# Side-chain changes in a nanobody against S23 ribosomal protein

Our target was the S23 ribosomal protein from Acidobacteriaceae: MQDFRQLAVWKRAHLLVLHIYEASEAMPEAERFGLLLNLRRTAISVASKIAEGSGRGSDAKFAIELRRSRAAITELEYLLLLSRDLGHLPETQFQSLTEEIVEVRKMISGLISRLTTAP

Our starting binder was this nanobody, numbered sequentially along its chain: QWQLVESGGGLVQAGGSLRLSCTASGFPVSKYPMGWYRQTAGNEREWVAFIYKLGFTNYADSVKGRFTISRDNAKNTVYLQMNSLKPEDTAVYYCATARLLRGRWYDYWGQGTPVTVSS

The two are predicted to dock like this:
Amino acid sequence: MQDFRQLAVWKRAHLLVLHIYEASEAMPEAERFGLLLNLRRTAISVASKIAEGSGRGSDAKFAIELRRSRAAITELEYLLLLSRDLGHLPETQFQSLTEEIVEVRKMISGLISRLTTAP
Amino acid sequence: QWQLVESGGGLVQAGGSLRLSCTASGFPVSKYPMGWYRQTAGNEREWVAFIYKLGFTNYADSVKGRFTISRDNAKNTVYLQMNSLKPEDTAVYYCATARLLRGRWYDYWGQGTPVTVSS
């Protein structure tokens, strides 16, 4: 069992969650139970699946949760694009958040490869 | 009125350093996310660095490890420390923020400060 707080990928995913909360602070009330809820839930899922997987007790079970995290970050990328296109996320923040998403997805994929590849 | 004024650009030899300043008026830099962008003739503006309201920073891959964004709340100023400069860093550098007005985001840009890096 590995402490998720020691994982570089979790540290980066956690920062992404914080940045999504900052970027979505001004989401219109009309989106509270729609886009805002989905955006924040999806962002949390990226980091929480990494943490859950690290507690599973095998590399195979960890990789399963990491694939779920990778699916969540792909959905998050779409939700950010939608937020930008609807005028709910400024272009300046969208660019920075997209770069964070790309980096975290790359780290998740790299970890999956290490867990599923023979030494 | 919200204004951003960049300064600190100039001519520098490759390998050298410059520090750009972006002084804000009309709002406190401590409460808004701020970014640096650059533009070469005939191209779109390129994102360089971003500092979130909470103080976390992010950088474009092309400048990671060489550039540092920071802010001085007492001077109401955001900085871009540019080290190990390369000719490809030659551009007009802009700072930017965004303002939420009546549920809509408006981007605010400075006038730009030119940087030339000679070989």

All structures and shifts in binding were computed by a model that judged each mutant's interface, not measured.

## Histidine in place of Tyr52

We began in the binder's CDR2 loop, with histidine in place of Tyr52. The tyrosine lay against the target's His19, Glu22, Leu97 and Glu100, and hydrogen-bonded to Ser96 and Glu100. Following this change, the binder was predicted to bind less tightly than the start. It could not be placed reliably, perhaps because histidine fell short of the hydroxyl's partners.

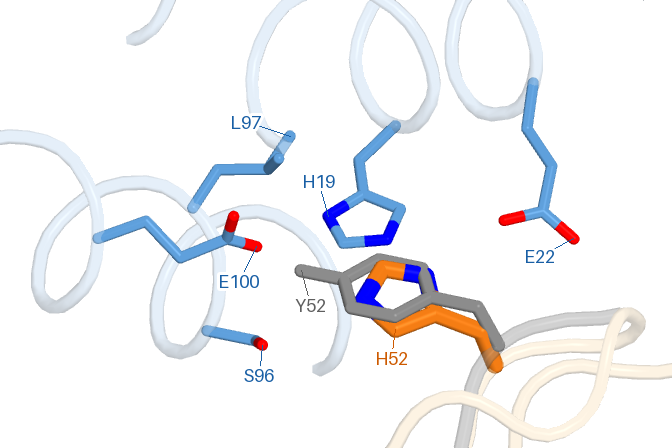
Histidine (orange) in place of Tyr52 (gray), with the target's His19, Glu22, Ser96, Leu97 and Glu100 in blue. Each close-up shows one of several predicted models, with close polar atoms joined by dashes; the description keeps to bonds found in a majority of the models.

## Aspartate in place of Phe50

Nearby, Phe50 rested on the target's Thr92, Gln93 and Ser96. Were the binder to take on aspartate here, the expected result would be a loss of binding. No dependable arrangement emerged, though a partly buried carboxylate would plausibly be costly beside this acidic helix.

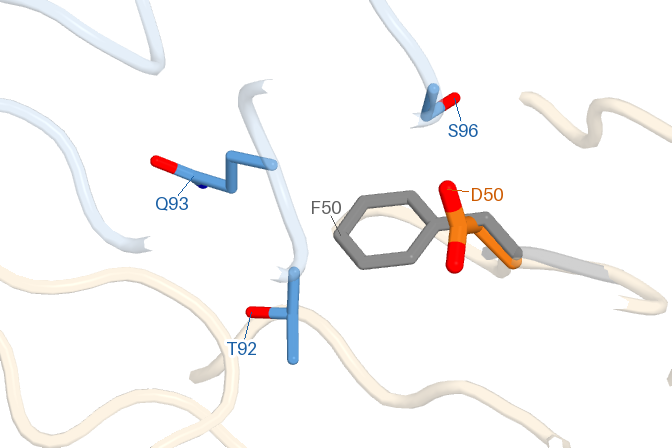
Aspartate in place of Phe50, overlaid on the earlier pose beside the target's Thr92, Gln93 and Ser96.

## Lysine in place of Tyr52

Next we looked at lysine in place of Tyr52, the ring spanning the target's His19 and Glu100. The prediction was reduced binding, with the binder's position uncertain. A positive charge apparently could not stand in for a rigid ring and its hydroxyl, even among glutamates.

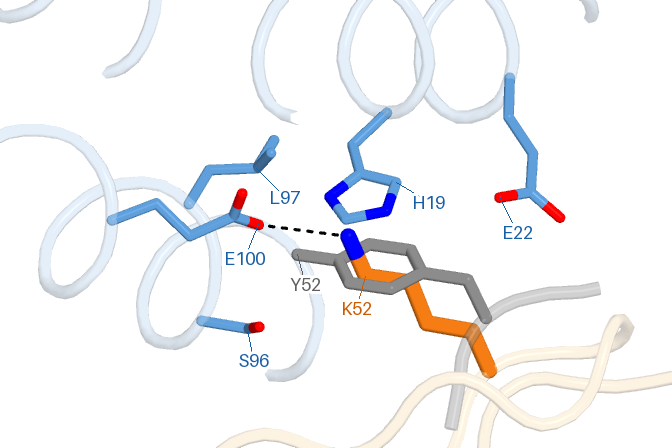
Lysine in place of Tyr52, near the target's His19, Glu22 and Glu100.

## Leucine in place of Pro33

Over in CDR1, Pro33 touched the target's Gln93. With leucine in its place, the binder was expected to hold less tightly. The model settled on no clear complex, but proline's compact ring may have helped shape the loop.

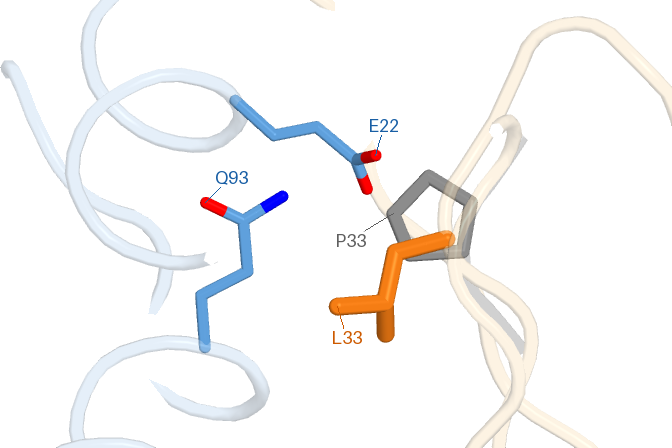
Leucine in place of Pro33, with the target's Glu22 and Gln93.

## Glutamate in place of Pro33

What about glutamate in place of Pro33, beside that same target glutamine? The computed result was a loss of binding, so we stayed with the start. The geometry was too doubtful to read; like leucine, glutamate may have been too large or flexible.

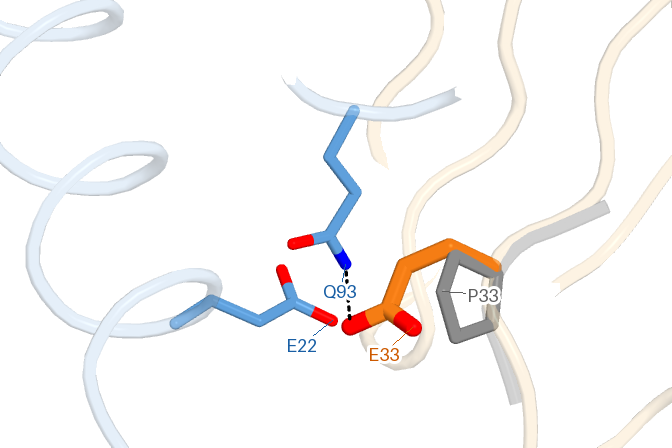
Glutamate in place of Pro33, with the target's Glu22 and Gln93.

## Serine in place of Phe50

We turned to serine in place of Phe50, whose ring covered the target's Thr92, Gln93 and Ser96. Predicted binding stayed about the same, and the change was not kept. Serine only grazed Ser96, and the binder's Tyr52 lost contacts, but its Asn58 gained hydrogen bonds to the target's Arg12 and Glu100. Those may have compensated, suggesting that aspartate's trouble had been its charge.

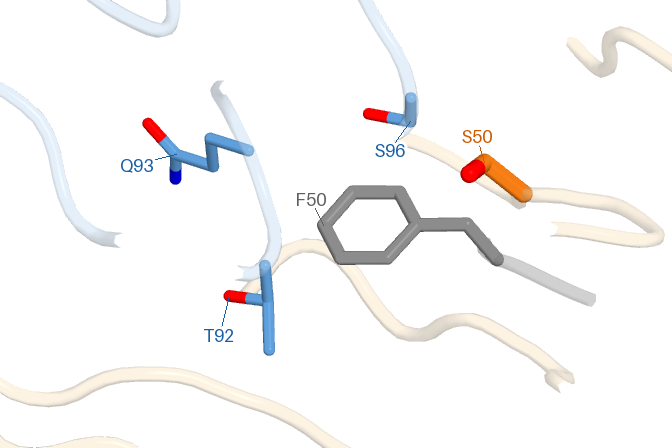
Serine in place of Phe50, beside the target's Thr92, Gln93 and Ser96.

## Aspartate in place of Leu54

Leu54, in CDR2, used its backbone to hydrogen-bond to the target's Glu22. With aspartate in its place, the binder was predicted to bind more tightly, and this became the best design so far. Asp54 hydrogen-bonded to the target's His19, probably the benefit of offering an acceptor where leucine's side chain had none. Elsewhere, the binder's Asp107 and Trp109 settled against the target's Thr92, while Pro33 drew away from the target's Gln93.

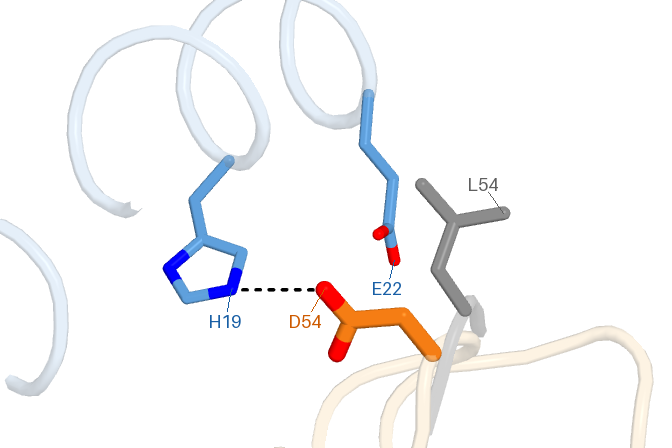
Aspartate in place of Leu54, with the target's His19 and Glu22.

## Threonine in place of Tyr52

With Asp54 carried forward, Tyr52 touched the target's His19, Leu97 and Glu100, still hydrogen-bonding to Ser96 and Glu100. Were threonine to take its place, the modelled result would be weaker binding. Threonine bonded to the target's Glu22 instead, and the binder's Phe56 and Asp107 lost hold of the target's Leu15 and Thr92, respectively. It seemed too short to bridge the two helices.

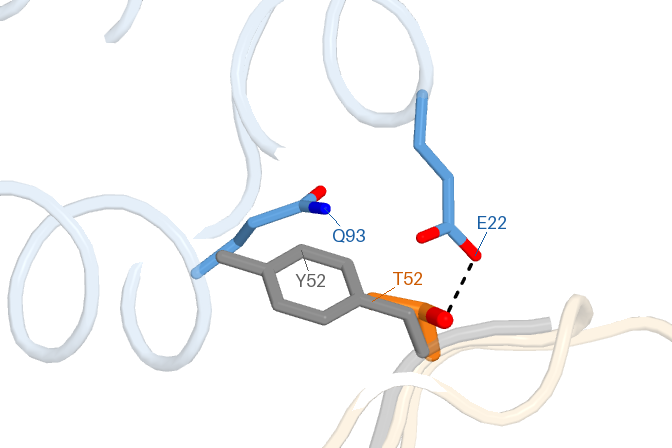
Threonine in place of Tyr52, with the old binder overlaid on the new pose near the target's Glu22 and Gln93.

## Lysine in place of Tyr52, alongside Asp54

We then looked at lysine in place of Tyr52 in this background, removing the hydroxyl that met the target's Ser96 and Glu100. The predicted call was reduced binding. No trustworthy complex appeared, so Asp54 had apparently not made the tyrosine dispensable.

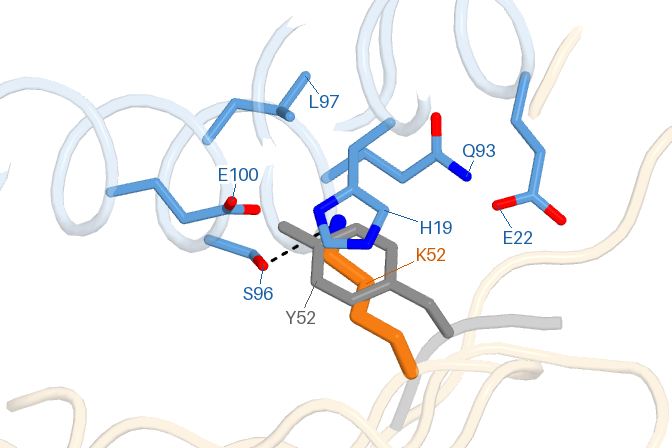
Lysine in place of Tyr52, near the target's His19, Ser96, Leu97 and Glu100.

## Leucine in place of Phe56

Phe56, also in CDR2, leaned on the target's Leu15 and His19. With leucine in its place, the binder was expected to bind about as tightly as the best design so far, which kept its phenylalanine. Leucine merely brushed both residues, suggesting that close packing here contributed little.

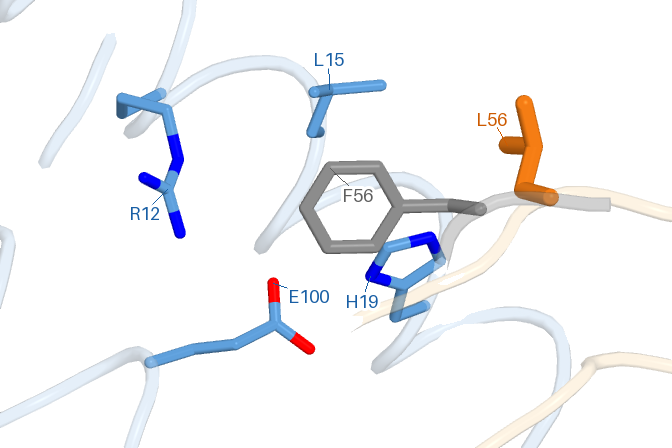
Leucine in place of Phe56, with the target's Arg12, Leu15, His19 and Glu100.

## Glutamate in place of Asp107

In CDR3, Asp107 touched the target's Glu91 and hydrogen-bonded to its Thr92. Were the binder to take on glutamate here, the predicted result would be an improvement, and this mutant became the best design so far. Glu107 touched the target's Pro90 and hydrogen-bonded to the backbone of Glu91 and Thr92. Why might that help? Backbone amides at the start of a helix welcome a carboxylate, and the extra carbon probably brought them within reach. The binder's Asn58 also met the target's Glu99.

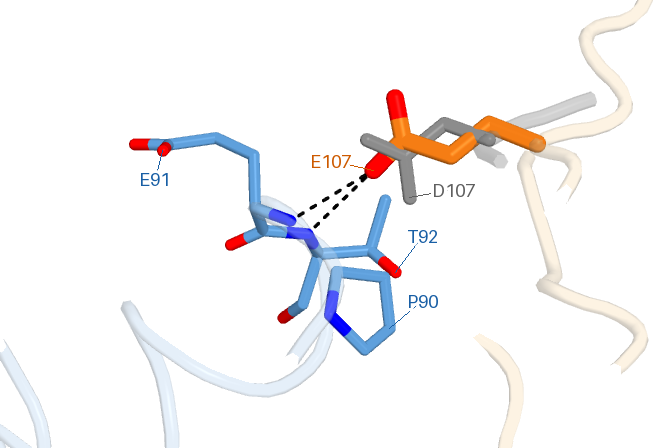
Glutamate in place of Asp107, beside the target's Pro90, Glu91 and Thr92.

## Isoleucine in place of Trp105

Staying in CDR3, we looked at isoleucine in place of Trp105, which sat on the target's Leu89 and Pro90. The prediction was greatly enhanced binding, and Ile105 joined Asp54 and Glu107 in the best design so far.

Isoleucine kept both contacts and added the target's Ala26 and His88. The binder's Leu100 reached the target's Ala23 and Pro90, and Arg102 formed a salt bridge with the target's Glu29, although the binder's Ala98 and Glu107 left Pro90. A smaller, branched side chain plausibly let CDR3 nestle between the two target loops.

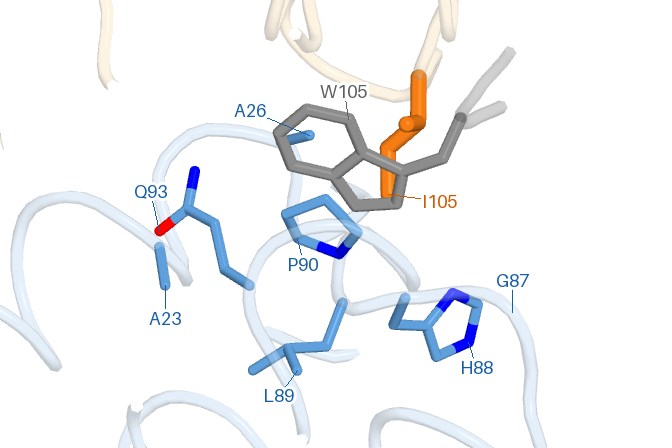
Isoleucine in place of Trp105, among the target's Ala26, His88, Leu89 and Pro90.

## Arginine in place of Tyr52

Back in CDR2, Tyr52 still linked the target's His19 with Ser96, Leu97 and Glu100. Following a change to arginine, the binder was predicted to bind far less tightly. It adopted a different pose, with Arg52 against the target's Glu99, presumably because the long, charged chain fitted the tyrosine's site poorly.

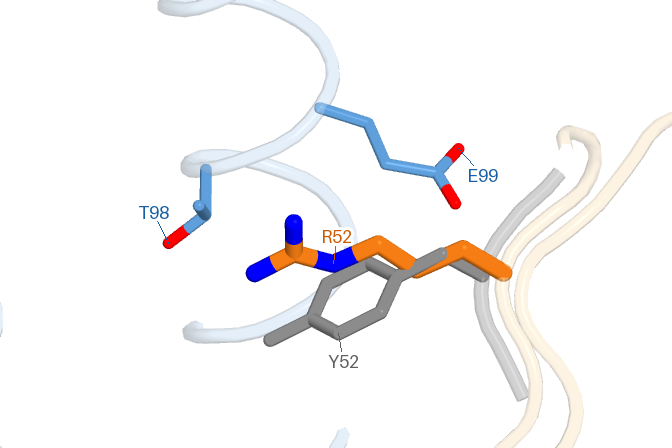
Arginine in place of Tyr52, with the old binder overlaid on the new pose near the target's Thr98 and Glu99.

## Histidine in place of Glu107

The binder's Glu107 held the backbone of the target's Glu91 and Thr92. Were histidine to take its place, the expected result would be a large loss of binding. The model gave no reliable placement, but a mostly neutral ring would likely cap that helix less well than a carboxylate.

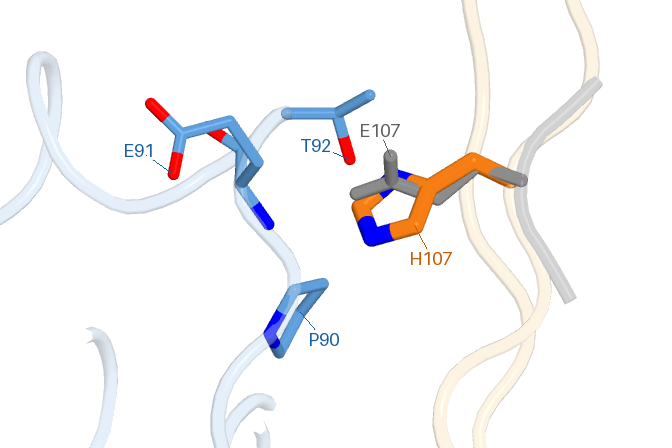
Histidine in place of Glu107, overlaid on the earlier pose beside the target's Pro90, Glu91 and Thr92.

## Asparagine in place of Tyr52

We also looked at asparagine in place of Tyr52, the partner of the target's Ser96 and Glu100. The predicted call was sharply reduced binding, with the complex left unresolved. Asparagine can hydrogen-bond, but probably lacked the reach and packing surface.

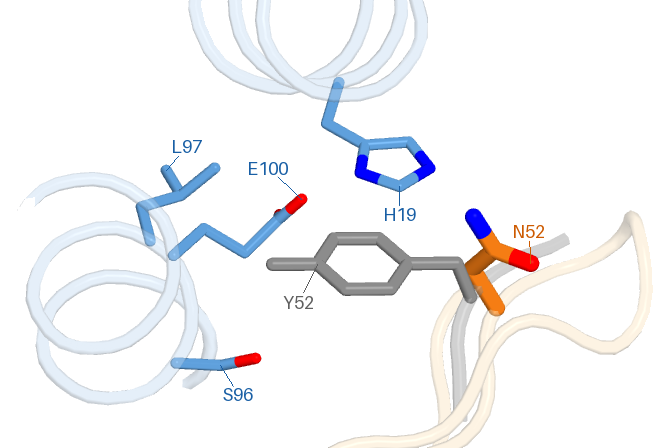
Asparagine in place of Tyr52, overlaid on the earlier pose near the target's His19, Ser96, Leu97 and Glu100.

## Tyrosine in place of Leu100

In CDR3, Leu100 nestled against the target's Ala23, Ala26 and Pro90. With tyrosine in its place, the binder was predicted to bind less tightly, so leucine stayed. Tyrosine hydrogen-bonded to the target's Gln93 and Ala23 backbone, and the binder's Lys64 gained a salt bridge to the target's Glu103. However, the binder's Arg102 and Gly103 lost their respective bonds to the target's Glu29 and Ala26. The bulkier ring may have displaced CDR3, costing more than it gained.

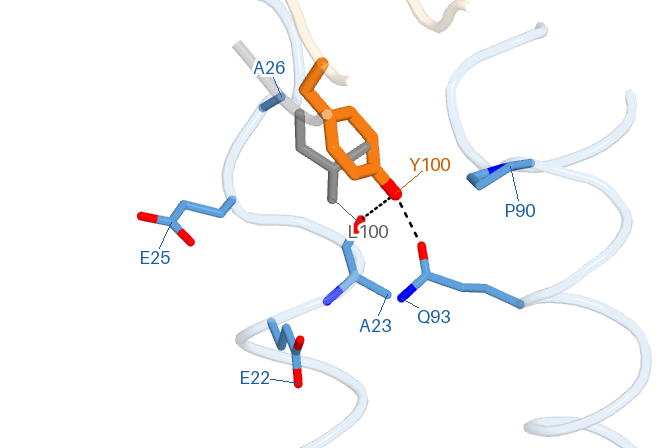
Tyrosine in place of Leu100, with the target's Ala23, Ala26, Pro90 and Gln93.

## What this target wanted from a binder

The best design overall, predicted to bind far better than the start, carried Asp54, Ile105 and Glu107: QWQLVESGGGLVQAGGSLRLSCTASGFPVSKYPMGWYRQTAGNEREWVAFIYKDGFTNYADSVKGRFTISRDNAKNTVYLQMNSLKPEDTAVYYCATARLLRGRIYEYWGQGTPVTVSS

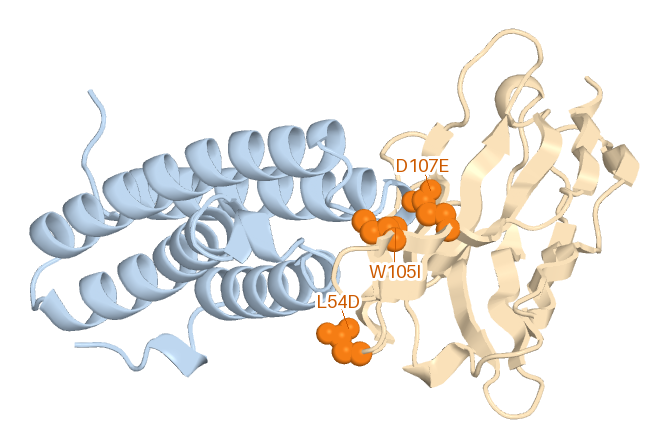
The final complex, with the target pale blue, the binder pale orange and the changed side chains as orange spheres.

So what did the predictions favor? In CDR2, they favored tyrosine at 52, bridging two target helices, and aspartate at 54, facing the target's His19. In CDR3, they favored medium-sized aliphatic side chains at 100 and 105, around the target's Ala26 and Pro90, and glutamate at 107, reaching the backbone of the target's Glu91 and Thr92.

They tolerated serine at binder position 50 and leucine at 56. They disfavored every tested replacement of Tyr52 or Pro33, along with aspartate at 50, histidine at 107, and the bulky rings tried at 100 and 105.